# Substitutions in a minibinder against an ACT domain-containing protein

An exposed strand edge needs backbone hydrogen-bond partners, while a nonpolar surface needs side chains to cover it. The site on this ACT domain-containing protein from Alphaproteobacteria presented both side by side. All structures, and all gains, losses and neutral effects, were computational estimates rather than measurements.

Target sequence: MAMPTLSAPSAESRPYDADTTACFSVQANADPGVMSRVLELFAKRGLVPTSWHSRVGGIRGDELIIDLQMHGMVPSEAEFVAACLRQIPDVDSVLTSERFRAAAE

Starting 64-residue binder: MKEKIIELTIEFKPVKEKDGKPVILATFYFKYSNGEEEIEEIIFKNLTELVNFSKEQFEAFFDQ

The binder's first strand paired with the target between Thr50 and Val56. Its helix lay across target Met35, Leu39 and Ala43 and reached the loop around target Pro32. Each mutant was made from the working design, the best binder up to that point, and compared with it.

## Phe58 to Val and Phe62 to Asn

On the binder helix, Phe58 touched target Met35, Ser36, Leu39 and Trp52, and Phe62 covered target Ala30 to Pro32, Met35, Val56 and Leu64. The mutant's predicted interface was about as good as the working design's.

Val58 met target Pro32, which Asn62 only grazed. New contacts from binder Leu8 and Phe12 may have offset the lost aromatic packing.

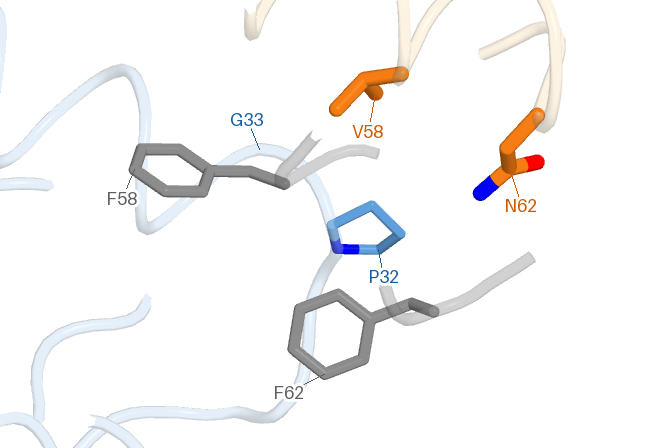
Phe58 to Val and Phe62 to Asn (old side chains gray, new orange) near target Pro32 and Gly33 (blue), with the old binder overlaid on the new pose. Dashes in these pictures mark polar contacts in a single prediction; the text counts only contacts that most of the models share.

## Ile6 to Gln and Leu8 to His

In the binder's first strand, Ile6 and Leu8 formed backbone hydrogen bonds with target Val56 and Ser54, respectively. The computed verdict was destabilizing for binding.

His8 stayed paired with target Ser54, but Gln6 lost its bond. The polar side chains may have supported this end of the strand less well.

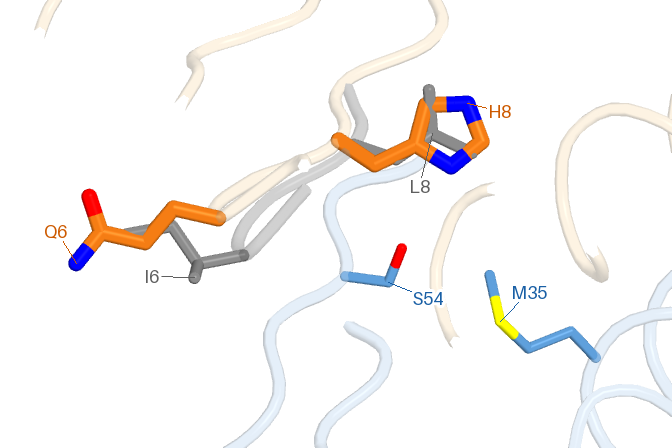
Ile6 to Gln and Leu8 to His, with target Met35 and Ser54.

## Leu47 to Met

Leu47, on the binder helix, rested against target Ala43, Gly46 and Val48. The substitution was predicted to make the binder more potent.

Met47 retained target Ala43 and Val48, while binder Phe12 gained contact with target Ser51 and Trp52. Flexible methionine perhaps let the interface settle more closely. It was carried forward.

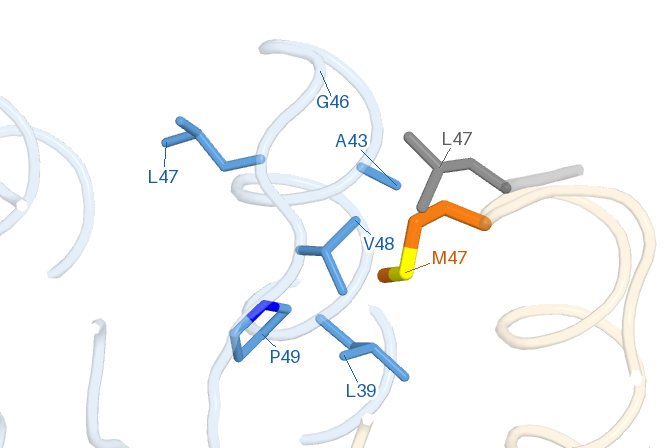
Leu47 to Met among target Leu39, Ala43 and Val48.

## Phe61 to Tyr and Phe62 to Trp

Binder Phe61 touched target Met35 and Ser54 to Val56, while Phe62 covered the target's Pro32 loop. Taken together, the substitutions appeared binding-neutral in the model.

Tyr61 had no lasting contact, whereas Trp62 reached target Pro32, Val56 and Leu64. The larger ring possibly compensated for its neighbor.

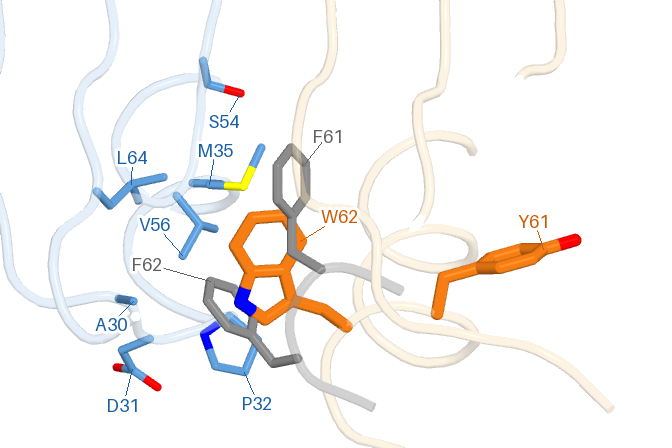
Phe61 to Tyr and Phe62 to Trp near target Pro32, Met35, Val56 and Leu64.

## Ile6 to Ser and Met47 to Phe

Binder Ile6 paired with target Val56, and Met47 touched target Ala43 and Val48. The modelled interface was likely worse than the working design's.

Phe47 kept the same partners, but Ser6 lost the backbone bond, as Gln6 had. This suggested a cost to polarity at position 6, although neither mutant isolated it.

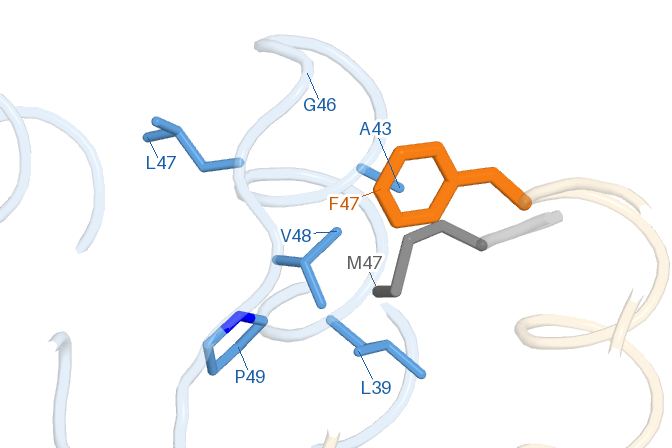
Met47 to Phe beside target Ala43 and Val48.

## Phe12 to His and Phe58 to Ala

Binder Phe12 lay along target Val48 to Trp52 and paired with Thr50, while Phe58 leaned on the target helix. The predicted effect on binding was neutral.

The pose shifted: His12 paired with target Trp52, and Ala58 merely brushed target Pro32. The new strand pairing may have balanced the lost packing.

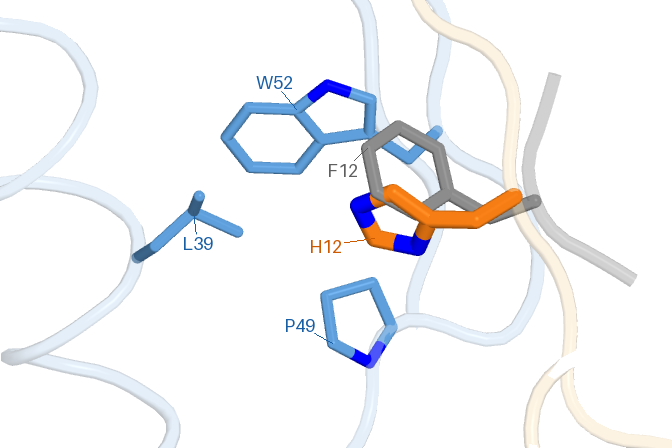
Phe12 to His near target Leu39, Pro49 and Trp52, with the old binder overlaid on the new pose.

## Pro14 to Asp

Pro14, in the binder's first strand, grazed target Val48. The mutant was expected to bind about as well as the working design.

Asp14 contacted that valine more fully, but a carboxylate probably gained little from a nonpolar partner.

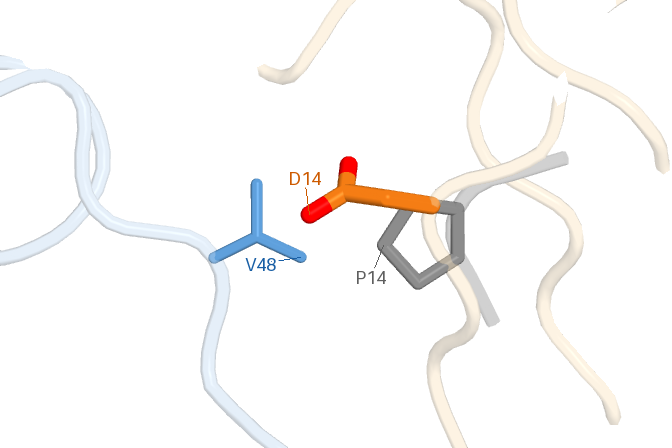
Pro14 to Asp beside target Val48.

## Glu59 to Asp and Phe62 to Ile

On the binder helix, Glu59 skimmed target Pro32, and Phe62 touched target Ala30 to Pro32, Met35 and Val56. As a pair, the substitutions appeared to favor binding in the model.

Asp59 lightly touched target Gly33, and Ile62 met target Ala30, Asp31 and Met35. Smaller side chains may have suited this loop, though neither could be credited alone. Both joined the working design.

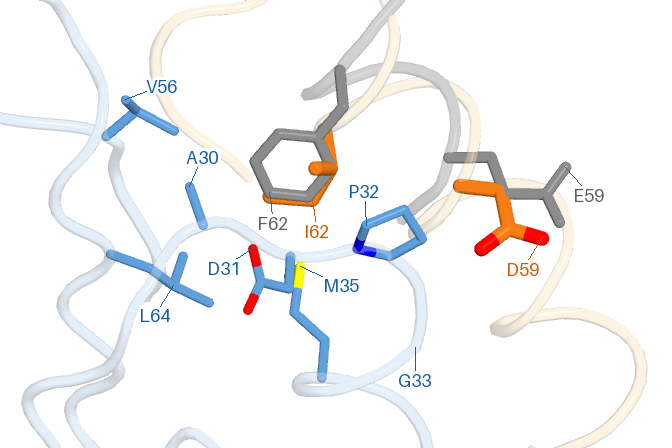
Glu59 to Asp and Phe62 to Ile near target Ala30 to Gly33 and Met35.

## Ile10 to Asn

Binder Ile10 lay against target Trp52 and bonded to its backbone. The predicted interface was likely better than the working design's.

The strand pairing, or register, slid by two residues, so that binder Ile6, Leu8 and Asn10 paired with target Gly58, Val56 and Ser54. Removing isoleucine's nonpolar contact with tryptophan may have freed the strand to take a better position. Asn10 was carried forward.

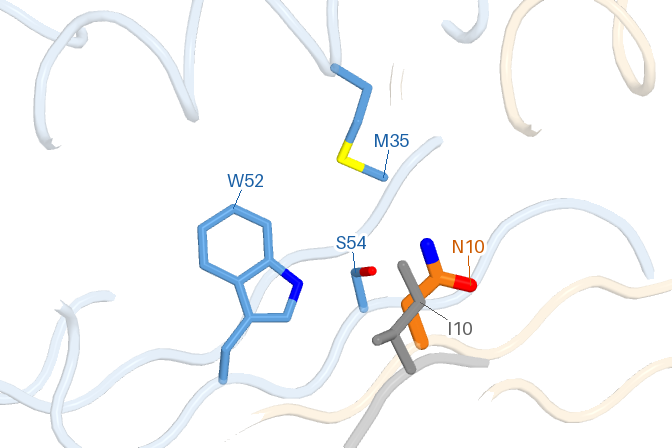
Ile10 to Asn near target Met35, Trp52 and Ser54, with the old binder overlaid on the new pose.

## Asn10 to Ile and Pro14 to Thr

Binder Asn10 paired with target Ser54, and Pro14 now rested on target Val48 and Thr50. The pair was computed to destabilize binding.

Ile10 returned to target Trp52, and Thr14 scarcely reached target Val48. Reversion to the earlier register was the likely cause.

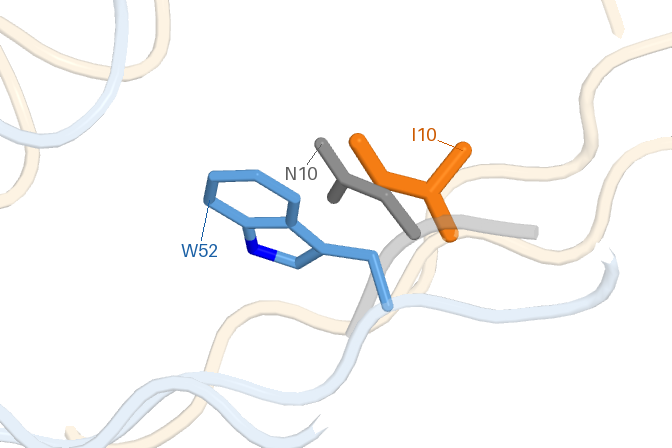
Asn10 to Ile beside target Trp52, with the old binder overlaid on the new pose.

## Ile42 to Arg

Ile42, in the binder's third strand, made no persistent target contact. The substitution left predicted potency about equal.

Arg42 also stayed clear of the target, which probably explained the tolerance.

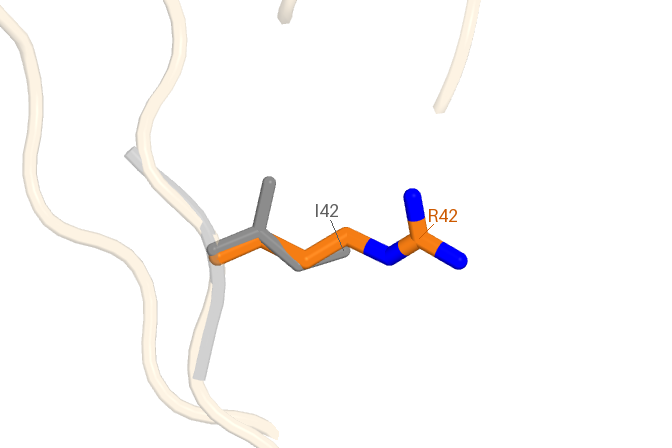
Ile42 to Arg, with no target residue close enough to draw.

## Lys21 to Glu and Glu38 to Lys

Lys21 and Glu38, in the binder's second and third strands, lay outside the interface. Together, the charge reversals appeared to disfavor modelled binding strongly.

Neither new residue engaged the target, and binder Phe58 lost contact with target Val34. The contacts did not explain so large a decline.

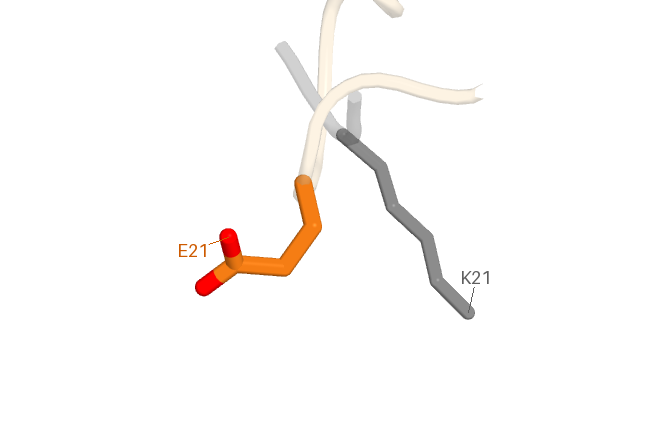
Lys21 to Glu, with no target residue within drawing range.

## Phe12 to Ile and Thr48 to Phe

Binder Phe12 now sat among target Leu39, Pro49 and Trp52, while Thr48 on the binder helix had no regular target partner. The predicted interface was far worse than the working design's.

Ile12 retained only target Trp52, and Phe48 reached target Ala43 and Lys44. Losing the ring at position 12 plausibly outweighed the added packing.

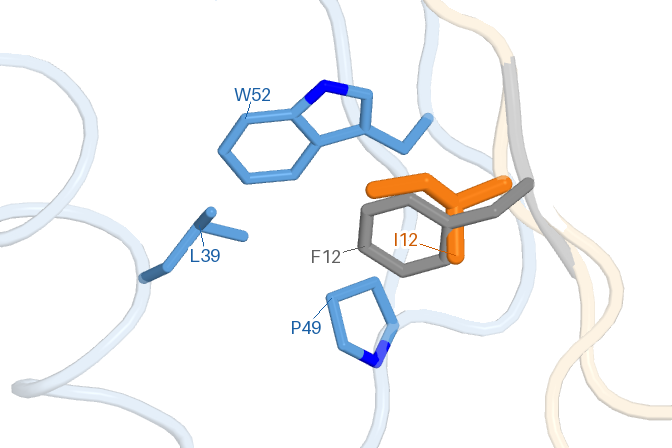
Phe12 to Ile among target Leu39, Pro49 and Trp52.

## Asn10 to Ile and Val51 to Ile

Binder Asn10 bonded to target Ser54, and Val51 on the binder helix touched target Leu39 and Glu40. The computed verdict was unfavorable for binding.

Ile51 kept those partners, but Ile10 again settled on target Trp52, pointing to the register as the cause.

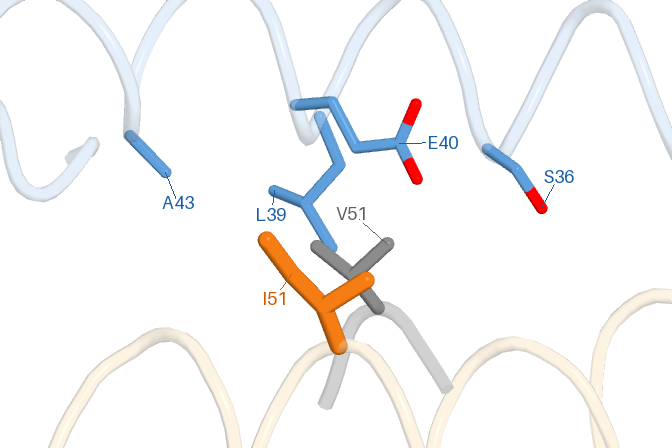
Val51 to Ile near target Ser36, Leu39, Glu40 and Ala43.

## Asn10 to Leu and Lys13 to Ile

Binder Asn10 paired with target Ser54, and Lys13 brushed target Pro49 and Thr50. The substitutions were predicted to render the binder less potent.

Ile13 lost touch with the target, and Leu10 restored the earlier register against target Trp52. Leucine thus seemed to share isoleucine's preference for that ring.

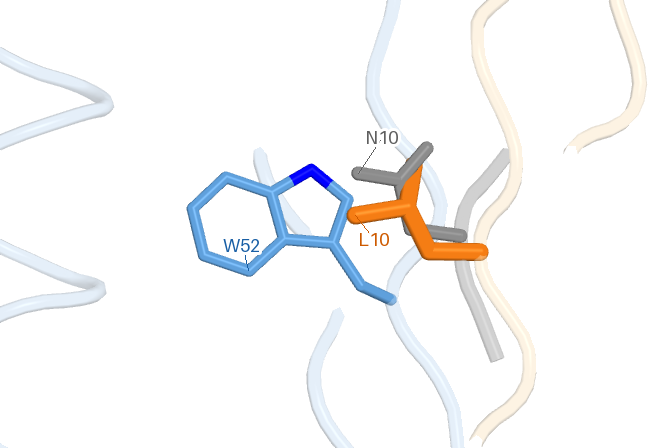
Asn10 to Leu beside target Trp52, with the old binder overlaid on the new pose.

## Phe12 to Ile

Binder Phe12 bridged target Leu39, Pro49 and Trp52. Taken on its own, the substitution appeared to disfavor binding strongly in the model.

Ile12 kept its backbone bond and packing with target Trp52 but missed the other partners, and binder Phe58 lost target Val34. The shorter, branched side chain probably could not span this patch, which could also account for the decline seen alongside Thr48 to Phe.

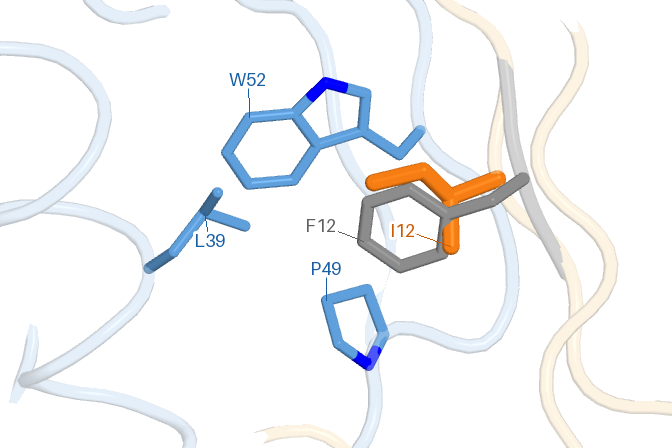
Phe12 to Ile with target Leu39, Pro49 and Trp52.

## The final design and what the predictions favored

The best design combined Ile10 to Asn, Leu47 to Met, Glu59 to Asp and Phe62 to Ile. Its predicted binding was far better than that of the start, and its interface was modelled with confidence.

Final sequence: MKEKIIELTNEFKPVKEKDGKPVILATFYFKYSNGEEEIEEIIFKNMTELVNFSKEQFDAFIDQ

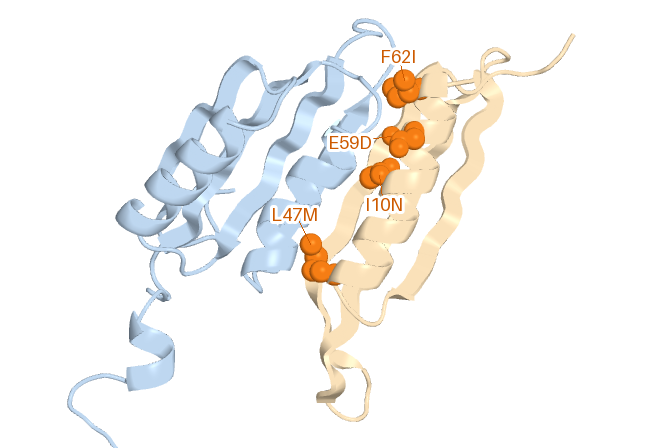
The final complex, with the target pale blue, the binder pale orange and the substituted side chains as orange spheres.

The predictions favored a binder strand whose positions 6, 8, 10 and 12 paired with target Gly58, Val56, Ser54 and Trp52. Polar Asn10 supported this register, in which aromatic Phe12 covered target Leu39, Pro49 and Trp52. Histidine at position 12 had been tolerated, but was tried only alongside Ala58 in an earlier design.

On the binder helix, the predictions favored flexible, nonpolar Met47 against target Ala43, Val48 and Pro49, and the compact pair Asp59 and Ile62 at the target's Pro32 loop, where Asp59 ultimately bonded to the Gly33 backbone. Binder Val51, Phe58 and Phe61 supplied further nonpolar cover.

The predictions argued against isoleucine or leucine at binder position 10 and, strongly, isoleucine at 12. On the evidence of paired substitutions only, they also disfavored polar residues at position 6 and the combined charge reversal at 21 and 38.